The target is a NADAR domain-containing protein from Meloidogyne.

Target sequence: MIPFYSTTKEYFQFSNFHLVKFNIEGKVYLSTENYYQSSKAEFFNATNEIIAKISNEKPPIAKSLAHQIEINSPLTKIIDWQAVKVNIMKKGLEAKFSQNHELLNLLLLRRIKLLWKPRHQIPSGRWS

Starting binder sequence: MISKKSRERINFLISELDKAESRSEIREVLERFIDEIEKDDDDDDDDTMSLFLLARILLEAIDE

The two are predicted to dock like this:
């Protein structure tokens, strides 16, 4: 049976700006963006006060604040950031989705829908 | 707000995932999405990096 879930909404929950809590190393973050931008500010040697502000700010503002810190930093450090930013973003995304099963279940609901669809042997009978 | 380009990419990915009828088709959608991002040489922005990493995380999840 096909579930009665709506799939017509935009999937904003996959955006870094979506507000959903997760924990990394004992700290709670409000979005992937807050995590990423506060980590960026820390990399660029912002004070703990500024890092905390960015971690709790609205995501677009957090992004803007961390960007201002970056552009006021030495070019060599800006280049070094490029080498580490991927792992920081990956860590944030992994924590968000592994700790919020409803987000994964949104994708699994599509897969549950696919699993309930009868195959009729037609795809496997196509012998590709 | 996320960029218009990233919103369009998210919406396109969702549309393609909605059409997929098997695990194999989902894998093909995700692999094509990753490949298109890698080919599009304006991938320096963080929104694009985030979508690439998300697609790889999802790809690993469906292969489990």
């Amino acid at each position: 049976m096909i579930p009665f879930y709506s799939t017509t909404k935009e999937y904003f929950q996959f955006s870094n700006f979506h507000l959903v809590k997760f924990n990394i190393e004992g700290k709670v973050y409000l979005s992937t963006e807050n995590y990423y931008q506060s980590s960026k500010a820390e990399f660029f040697n912002a004070t703990n006060e500024i890092i905390a502000k960015i971690s709790n700010e609205k995501p677009p503002i957090a992004k803007s604040l961390a960007h201002q810190i970056e552009i006021n930093s030495p070019l060599t450090k800006i280049i070094d950031w490029q080498a580490v930013k991927v792992n920081i973003m990956k860590k944030g995304l992994e924590a968000k989705f592994s700790q919020n099963h409803e987000l994964l279940n949104l994708l699994l609901l599509r897969r549950i829908k696919l699993l309930w669809k009868p195959r009729h042997q037609i795809p496997s009978g196509r012998w590709s | 707000m996320i960029s218009k380009k990233s919103r369009e990419r998210i919406n396109f990915l969702i549309s393609e995932l909605d059409k997929a009828e098997s695990r194999s088709e989902i894998r093909e959608v995700l692999e094509r999405f990753i490949d298109e991002i890698e080919k599009d040489d304006d991938d320096d922005d963080d929104d694009t990096m985030s979508l690439f990493l998300l697609a790889r995380i999802l790809l690993e999840a469906i292969d489990e």

All structures and binding outcomes here are computational predictions, and none has been measured.

Problem 1. With S50→W in the starting binder's third helix, is the binder predicted to become less sticky toward the target?

Solution. Yes, less sticky in the model. Serine hydrogen-bonds to target N16 and rests against M89. Tryptophan keeps a bond to N16 and trades M89 for S15 and L93, but the binder shifts and its I2 leaves target S15. The ring may be too bulky here, and the starting design remains the best design so far.

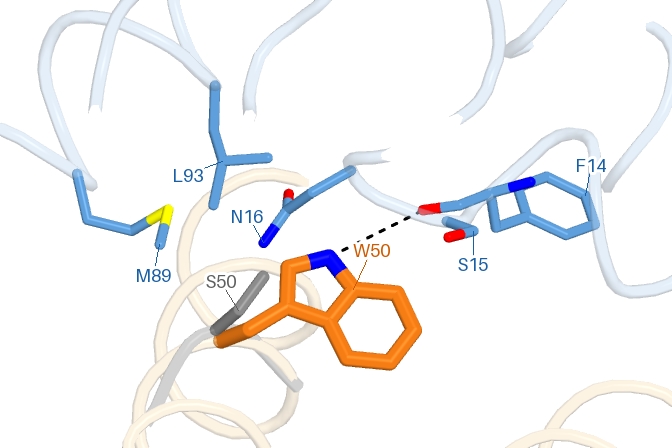
S50→W near target S15, N16, M89 and L93, with the old side chain gray, the new one orange and target residues blue. The close-ups each come from a single predicted structure, whose polar contacts are dashed; a bond that most other predictions lack is treated as absent in the text.

Problem 2. Is predicted binding enhanced by L54→T, one helical turn further along?

Solution. Yes, predicted binding is enhanced. Leucine lies against target F14 and F97, while threonine touches only F97. As the binder repositions, its L53 gains target L93 and its I57 gains F97, so the shorter side chain may let the helix settle closer. This becomes the best design so far, on which the next step builds.

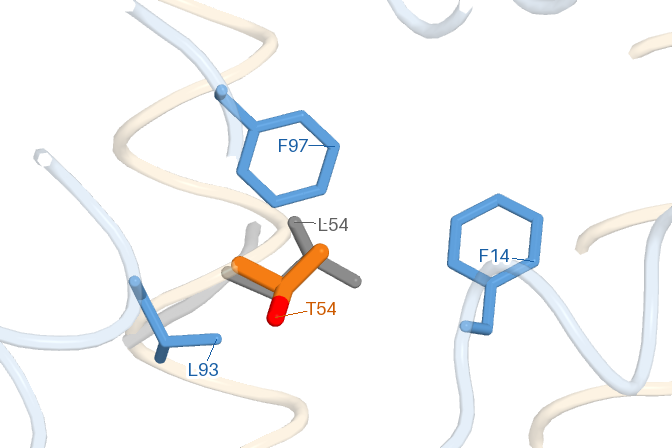
L54→T with target F14, L93 and F97.

Problem 3. Do E21→Q and D47→L together leave the binder's predicted affinity intact?

Solution. No, predicted affinity drops sharply, and the model cannot place the binder reliably. Binder E21, in a loop, has no lasting target contact, whereas D47 in the third helix forms a salt bridge with target K63. Leucine cannot form that bridge, but the two replacements are not tested separately. Both are dropped.

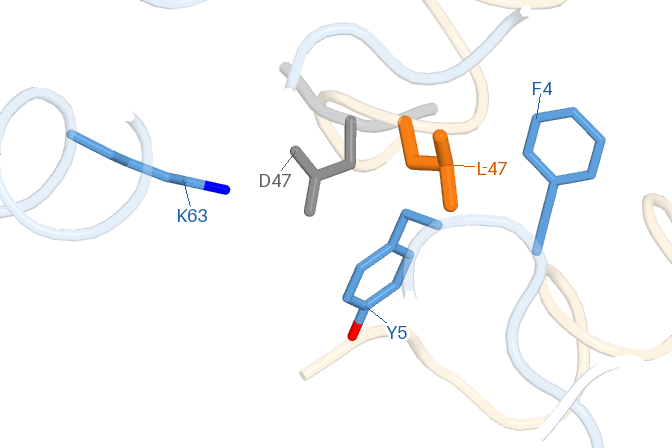
D47→L with target F4, Y5 and K63.

Problem 4. Given M1→S and D46→R, would the binder be expected to hold the target more firmly?

Solution. No, about as firmly as before in the model. Either residue at the binder's N-terminus only grazes target F17. D46, in the third helix, hydrogen-bonds to target Y36 and pairs with K85. Arginine instead pairs with E33 and lies against Y36 and M89, close to the like-charged K63, while binder D47 loses its bridge to K63. The new salt bridge may offset the losses. Neither replacement is kept.

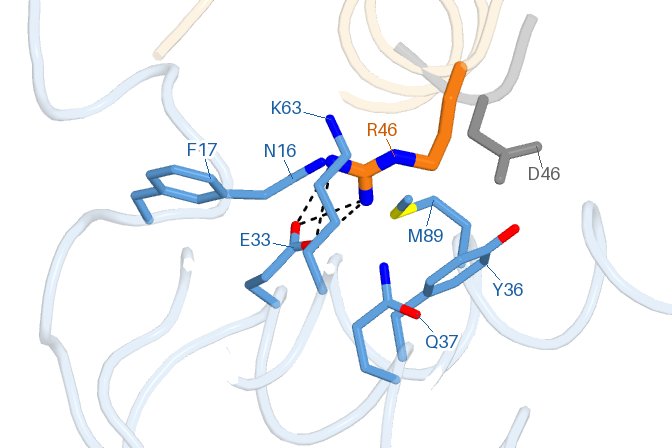
D46→R with target E33, Y36, K63 and M89.

Problem 5. With L17→Y and I57→L, does the modelled binder become less sticky?

Solution. No, it is predicted to be about equally sticky. In the first helix, L17 only brushes target F14 and R111, while tyrosine packs against F14 and L107 and hydrogen-bonds to the L107 backbone. In the third helix, leucine at 57 keeps target L93 and E94 but loses F97. Gains and losses may cancel in the shifted complex, and the pair is set aside.

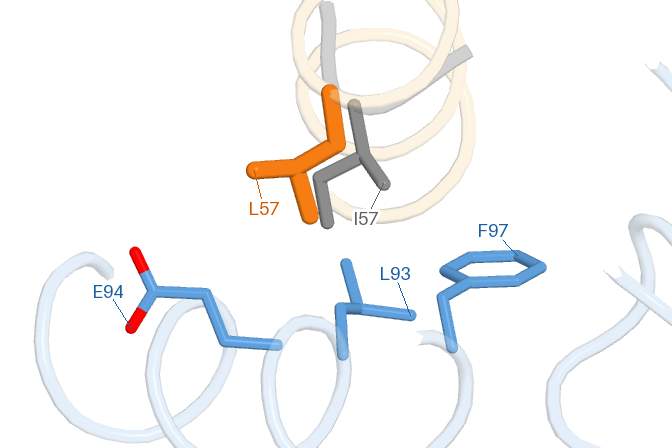
I57→L with target L93, E94 and F97.

Problem 6. Does R7→E in the first helix enhance computed binding?

Solution. No, computed binding is essentially unaltered. Arginine lies against target Y11, and glutamate against Y5. Neither forms a salt bridge with the target, which may explain why reversing the charge matters so little. The best design so far is unchanged.

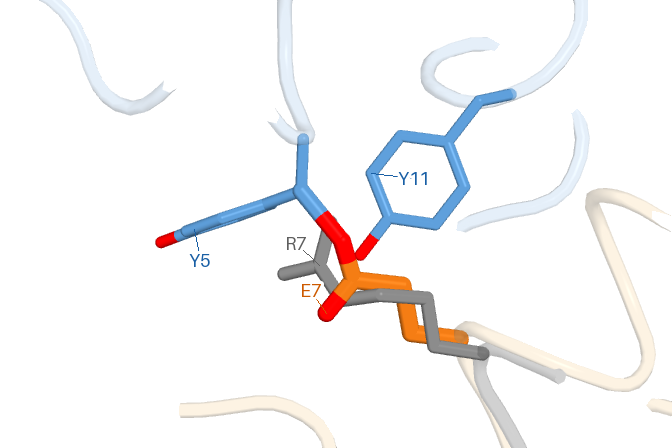
R7→E with target Y5 and Y11.

Problem 7. Is predicted affinity left intact by R7→E combined with I62→V?

Solution. Yes, predicted affinity is intact, with no clear gain. This time glutamate rests on target Y11, as arginine does. At the end of the third helix, valine packs against target L108, which isoleucine scarcely reaches, but that closer contact brings no evident benefit. The pair is not adopted.

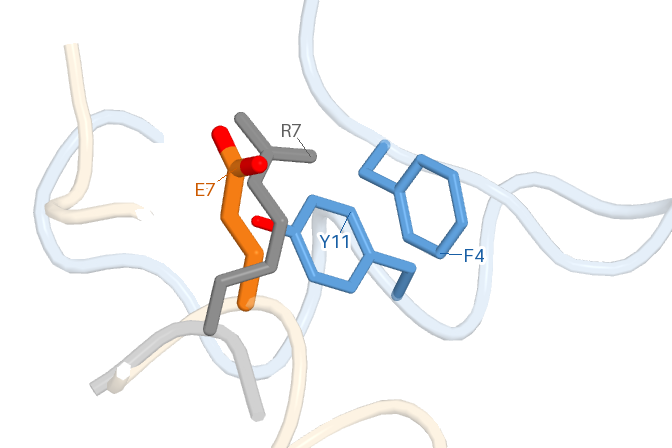
R7→E with target F4 and Y11.

Problem 8. Would R7→E with S50→G give a firmer predicted hold on the target?

Solution. Yes, the predicted hold is firmer. Position 7 loses target Y11, and glycine gives up serine's hydrogen bond to N16, only skimming N16, M89 and L93. The binder shifts: its M1 backbone bonds to target K63, I2 meets F17, and I10 moves from F14 to F12, while L13 and I14 lose F14 and Y11 respectively.

Since R7→E alone is neutral in step 6, glycine is the likelier cause, perhaps by making room for this arrangement. Both replacements enter the best design so far.

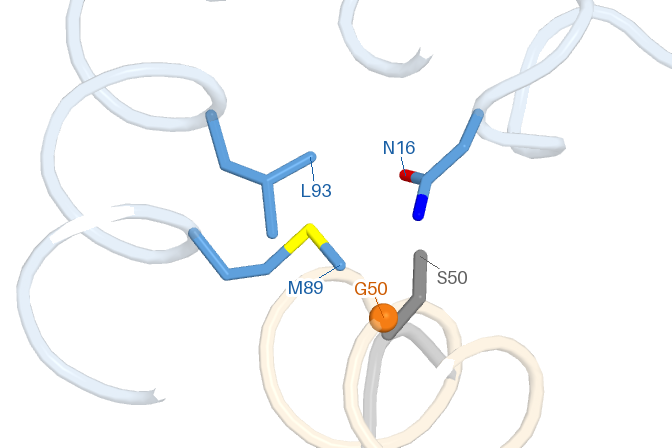
S50→G with target N16, M89 and L93.

Problem 9. With D46→L, is the binder expected to become less sticky?

Solution. Yes, far less sticky by prediction. Aspartate now bridges to both target K40 and K85, besides hydrogen-bonding to Y36. Leucine offers only nonpolar contact with Y36 and M89, and the binder moves, losing the contacts its M1, I2 and I10 gain in step 8. Nonpolar packing seems a poor substitute for charge pairing here, so D46 stays.

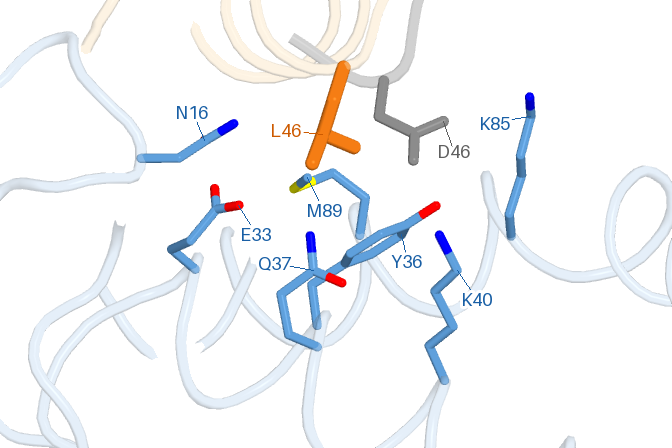
D46→L with target Y36, K40, K85 and M89.

Problem 10. Is modelled binding enhanced by G50→N together with L58→M?

Solution. No, modelled binding is diminished. Asparagine fills the space beside target N16 and hydrogen-bonds to the F14 backbone. In the same helix, methionine at 58 keeps target F14 and L107 but exchanges F97 for L108. The binder shifts and its M1 loses target K63. Crowding at 50 or the loss of F97 could be responsible, and neither replacement is kept.

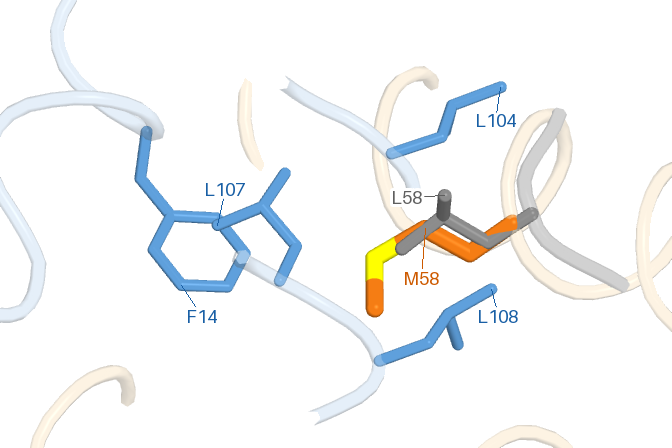
L58→M with target F14, L104, L107 and L108, the old binder overlaid on the new pose.

Problem 11. Does D46→Y leave computed affinity intact?

Solution. No, computed affinity falls steeply. Tyrosine hydrogen-bonds to target N16 and E33 and packs against E33, Y36, K63 and M89. However, the salt bridges to K40 and K85 vanish and the binder is displaced. A wider set of contacts apparently cannot make up for the missing charge, so D46 is retained.

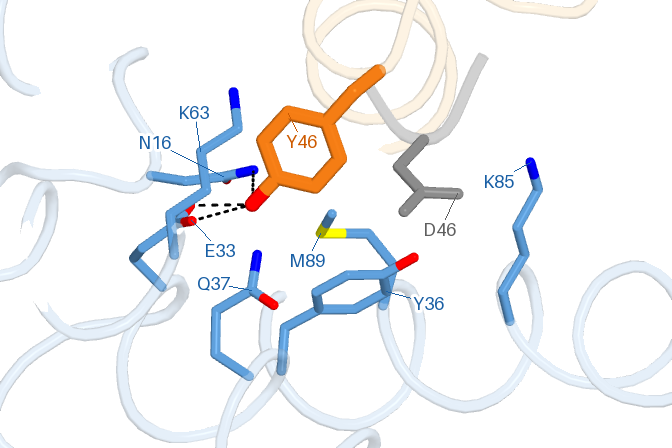
D46→Y with target N16, E33, Y36, K63 and M89.

Problem 12. With A61→V late in the third helix, would the binder be predicted to grip more firmly?

Solution. No, the predicted grip is about the same. Both side chains rest on target L104, so the extra bulk finds no new partner. The binder shifts, and its L17 loses a backbone hydrogen bond to target R110 without evident net cost. A61 stays.

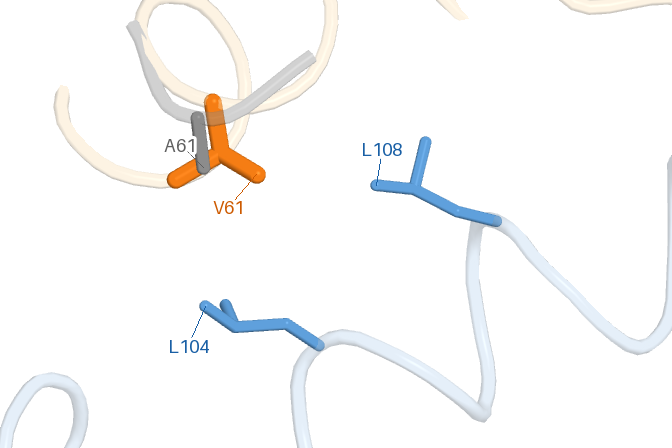
A61→V with target L104 and L108.

Problem 13. Do L13→M and L53→M make the modelled binder less sticky?

Solution. Yes, it is predicted to be less sticky. Position 13, in the first helix, moves from target F12 to F14. Methionine at 53 keeps leucine's contacts with target M89, K90 and L93 and adds V86. Binder L17 loses its bond to R110, but that also happens harmlessly in step 12, so the contacts do not clearly explain the decline. The pair is discarded.

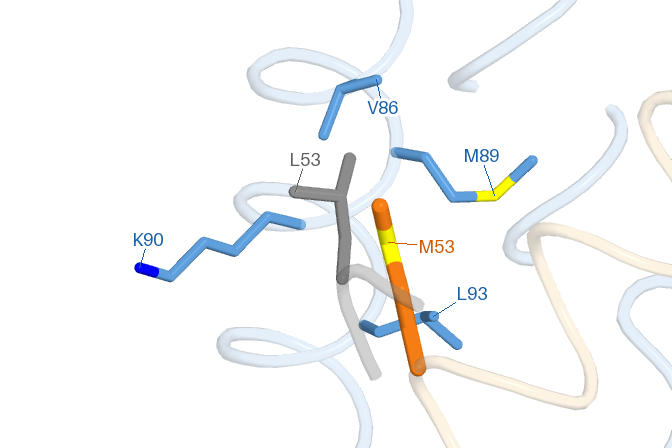
L53→M with target V86, M89, K90 and L93.

Problem 14. Is predicted binding enhanced by G50→A?

Solution. No, predicted binding is essentially unaltered. Alanine's methyl group rests on target M89, which glycine hardly touches, and the binder holds its place, although its L58 loses target L107 and I62 gains L108. The site seems to have room for a methyl group without rewarding it. G50 stays.

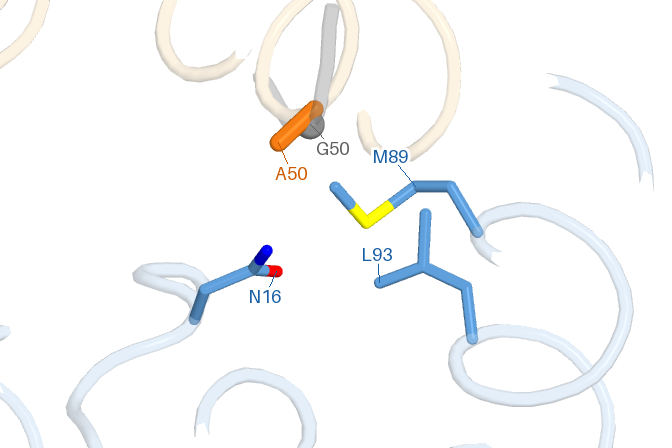
G50→A with target N16, M89 and L93.

Problem 15. Does modelled affinity remain intact with E21→Q and L53→A?

Solution. No, modelled affinity drops greatly. Loop position 21 only grazes the target before and after. L53 spans target M89, K90 and L93, whereas alanine reaches only K90, and the binder shifts. Lost hydrophobic packing is a plausible cause, though E21→Q is also present in step 3 and cannot be cleared. Both are dropped.

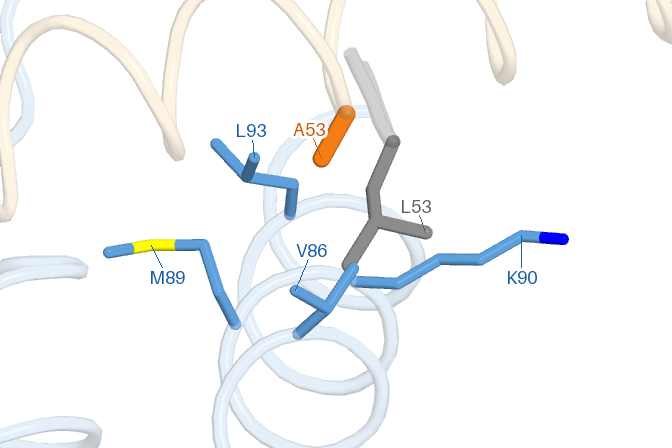
L53→A with target V86, M89, K90 and L93.

Problem 16. Given D46→Q, would the binder be expected to hold on more firmly?

Solution. No, less firmly in the model. Glutamine hydrogen-bonds to target E33 and Q37 and lies against Y36 and M89, but lacks aspartate's bridges to K40 and K85, and the binder moves. The predicted loss is milder than with leucine or tyrosine. Together with arginine in step 4, this suggests that the position needs a salt bridge. D46 stays.

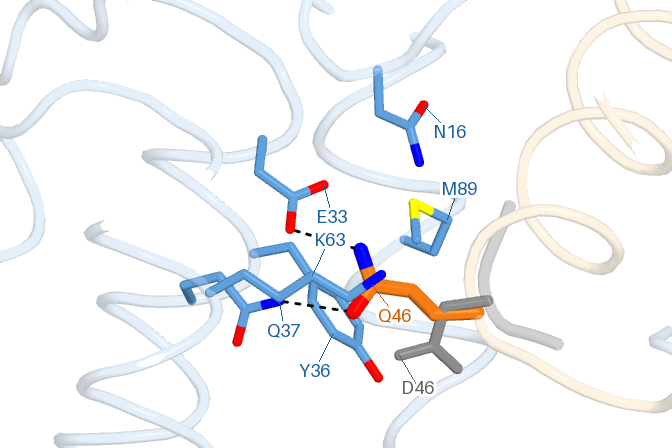
D46→Q with target E33, Y36, Q37 and M89, the old binder overlaid on the new pose.

Problem 17. With D47→N and I57→K, is the binder predicted to become less sticky?

Solution. Yes, much less sticky by prediction, and no dependable bound arrangement emerges. Asparagine removes the charge that pairs with target K63, though that charge also sits near the like-charged E33. Lysine puts a charge where I57 packs against target L93, E94 and F97, a largely hydrophobic patch. Either change could be responsible, and neither is kept.

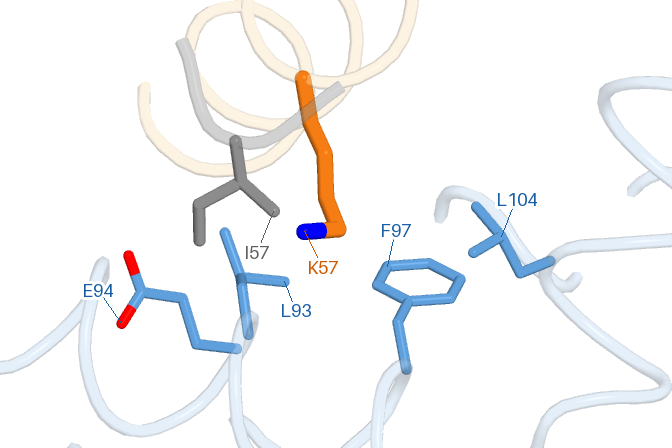
I57→K with target L93, E94, F97 and L104.

Problem 18. Is computed binding enhanced by L17→E with L51→K?

Solution. No, computed binding is greatly diminished. Binder L17 makes a backbone hydrogen bond to target R110, and L51, in the third helix, brushes F14. Neither charged replacement keeps a stable target contact, and the binder shifts. Charges may be unwelcome near this hydrophobic surface or may disturb the binder's own packing. Both leucines stay.

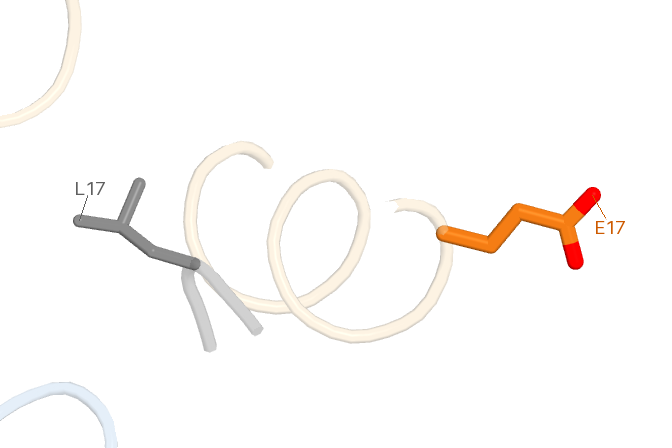
L17→E, with the old binder overlaid on the new pose and no target residue near enough to draw.

Problem 19. Do M1→G and I62→V leave predicted affinity intact?

Solution. No, predicted affinity actually increases. Glycine loses methionine's contact with target P60 but keeps the backbone bond to K63, and position 62 moves from target L107 to L108. In the adjusted complex, binder I2 gains target E10, I10 and I14 gain K9, and R23 leaves the like-charged R111. Trimming both ends may let the binder seat better, though neither replacement is tested alone. Both are kept.

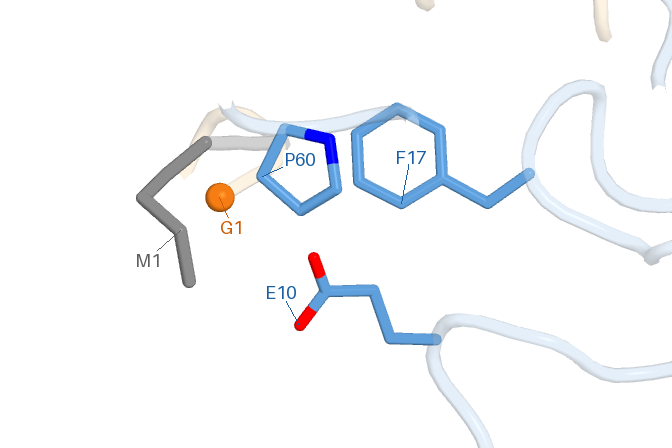
M1→G with target E10, F17 and P60.

The best design overall comes from step 19 and carries M1→G, R7→E, S50→G, L54→T and I62→V. It is predicted to bind far better than the starting design, with a confidently modelled interface.

Final binder sequence: GISKKSEERINFLISELDKAESRSEIREVLERFIDEIEKDDDDDDDDTMGLFLTARILLEAVDE

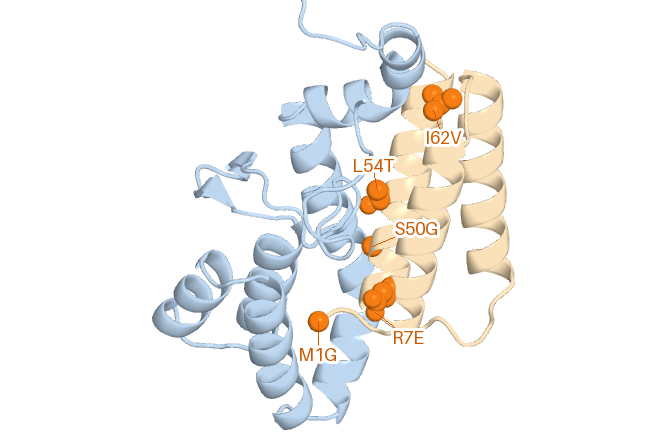
The final complex, with the target pale blue, the binder pale orange and side chains that differ from the start as orange spheres.

The predictions favor a third helix that combines charge pairing with hydrophobic packing. Binder D46 has the clearest role, bridging target K40 and K85 and hydrogen-bonding to Y36, with D47 pairing with K63 beside it. Binder M49, L53, I57 and L58 then supply sizeable nonpolar side chains for the surface formed by target V86, M89, L93, F97, F14 and L107. Between them, smaller residues are favored: glycine or alanine at 50 and threonine at 54.

On the first helix, the favored design sets nonpolar I10, L13, I14 and L17 against target F4, Y5, F12 and F14, and pairs D18 with target R110. At the N-terminus, the binder's backbone bonds to target K63 and E10, with no side chain needed at position 1. Binder position 7 tolerates either charge, and 61 accepts alanine or valine.

The predictions argue against uncharged residues at binder position 46 and a bulky ring at 50. Less certainly, because these replacements come in pairs, they discourage neutralizing D47, shortening L53 or putting charges at 17, 51 and 57. Extra contacts alone do not reliably improve predicted binding to this target.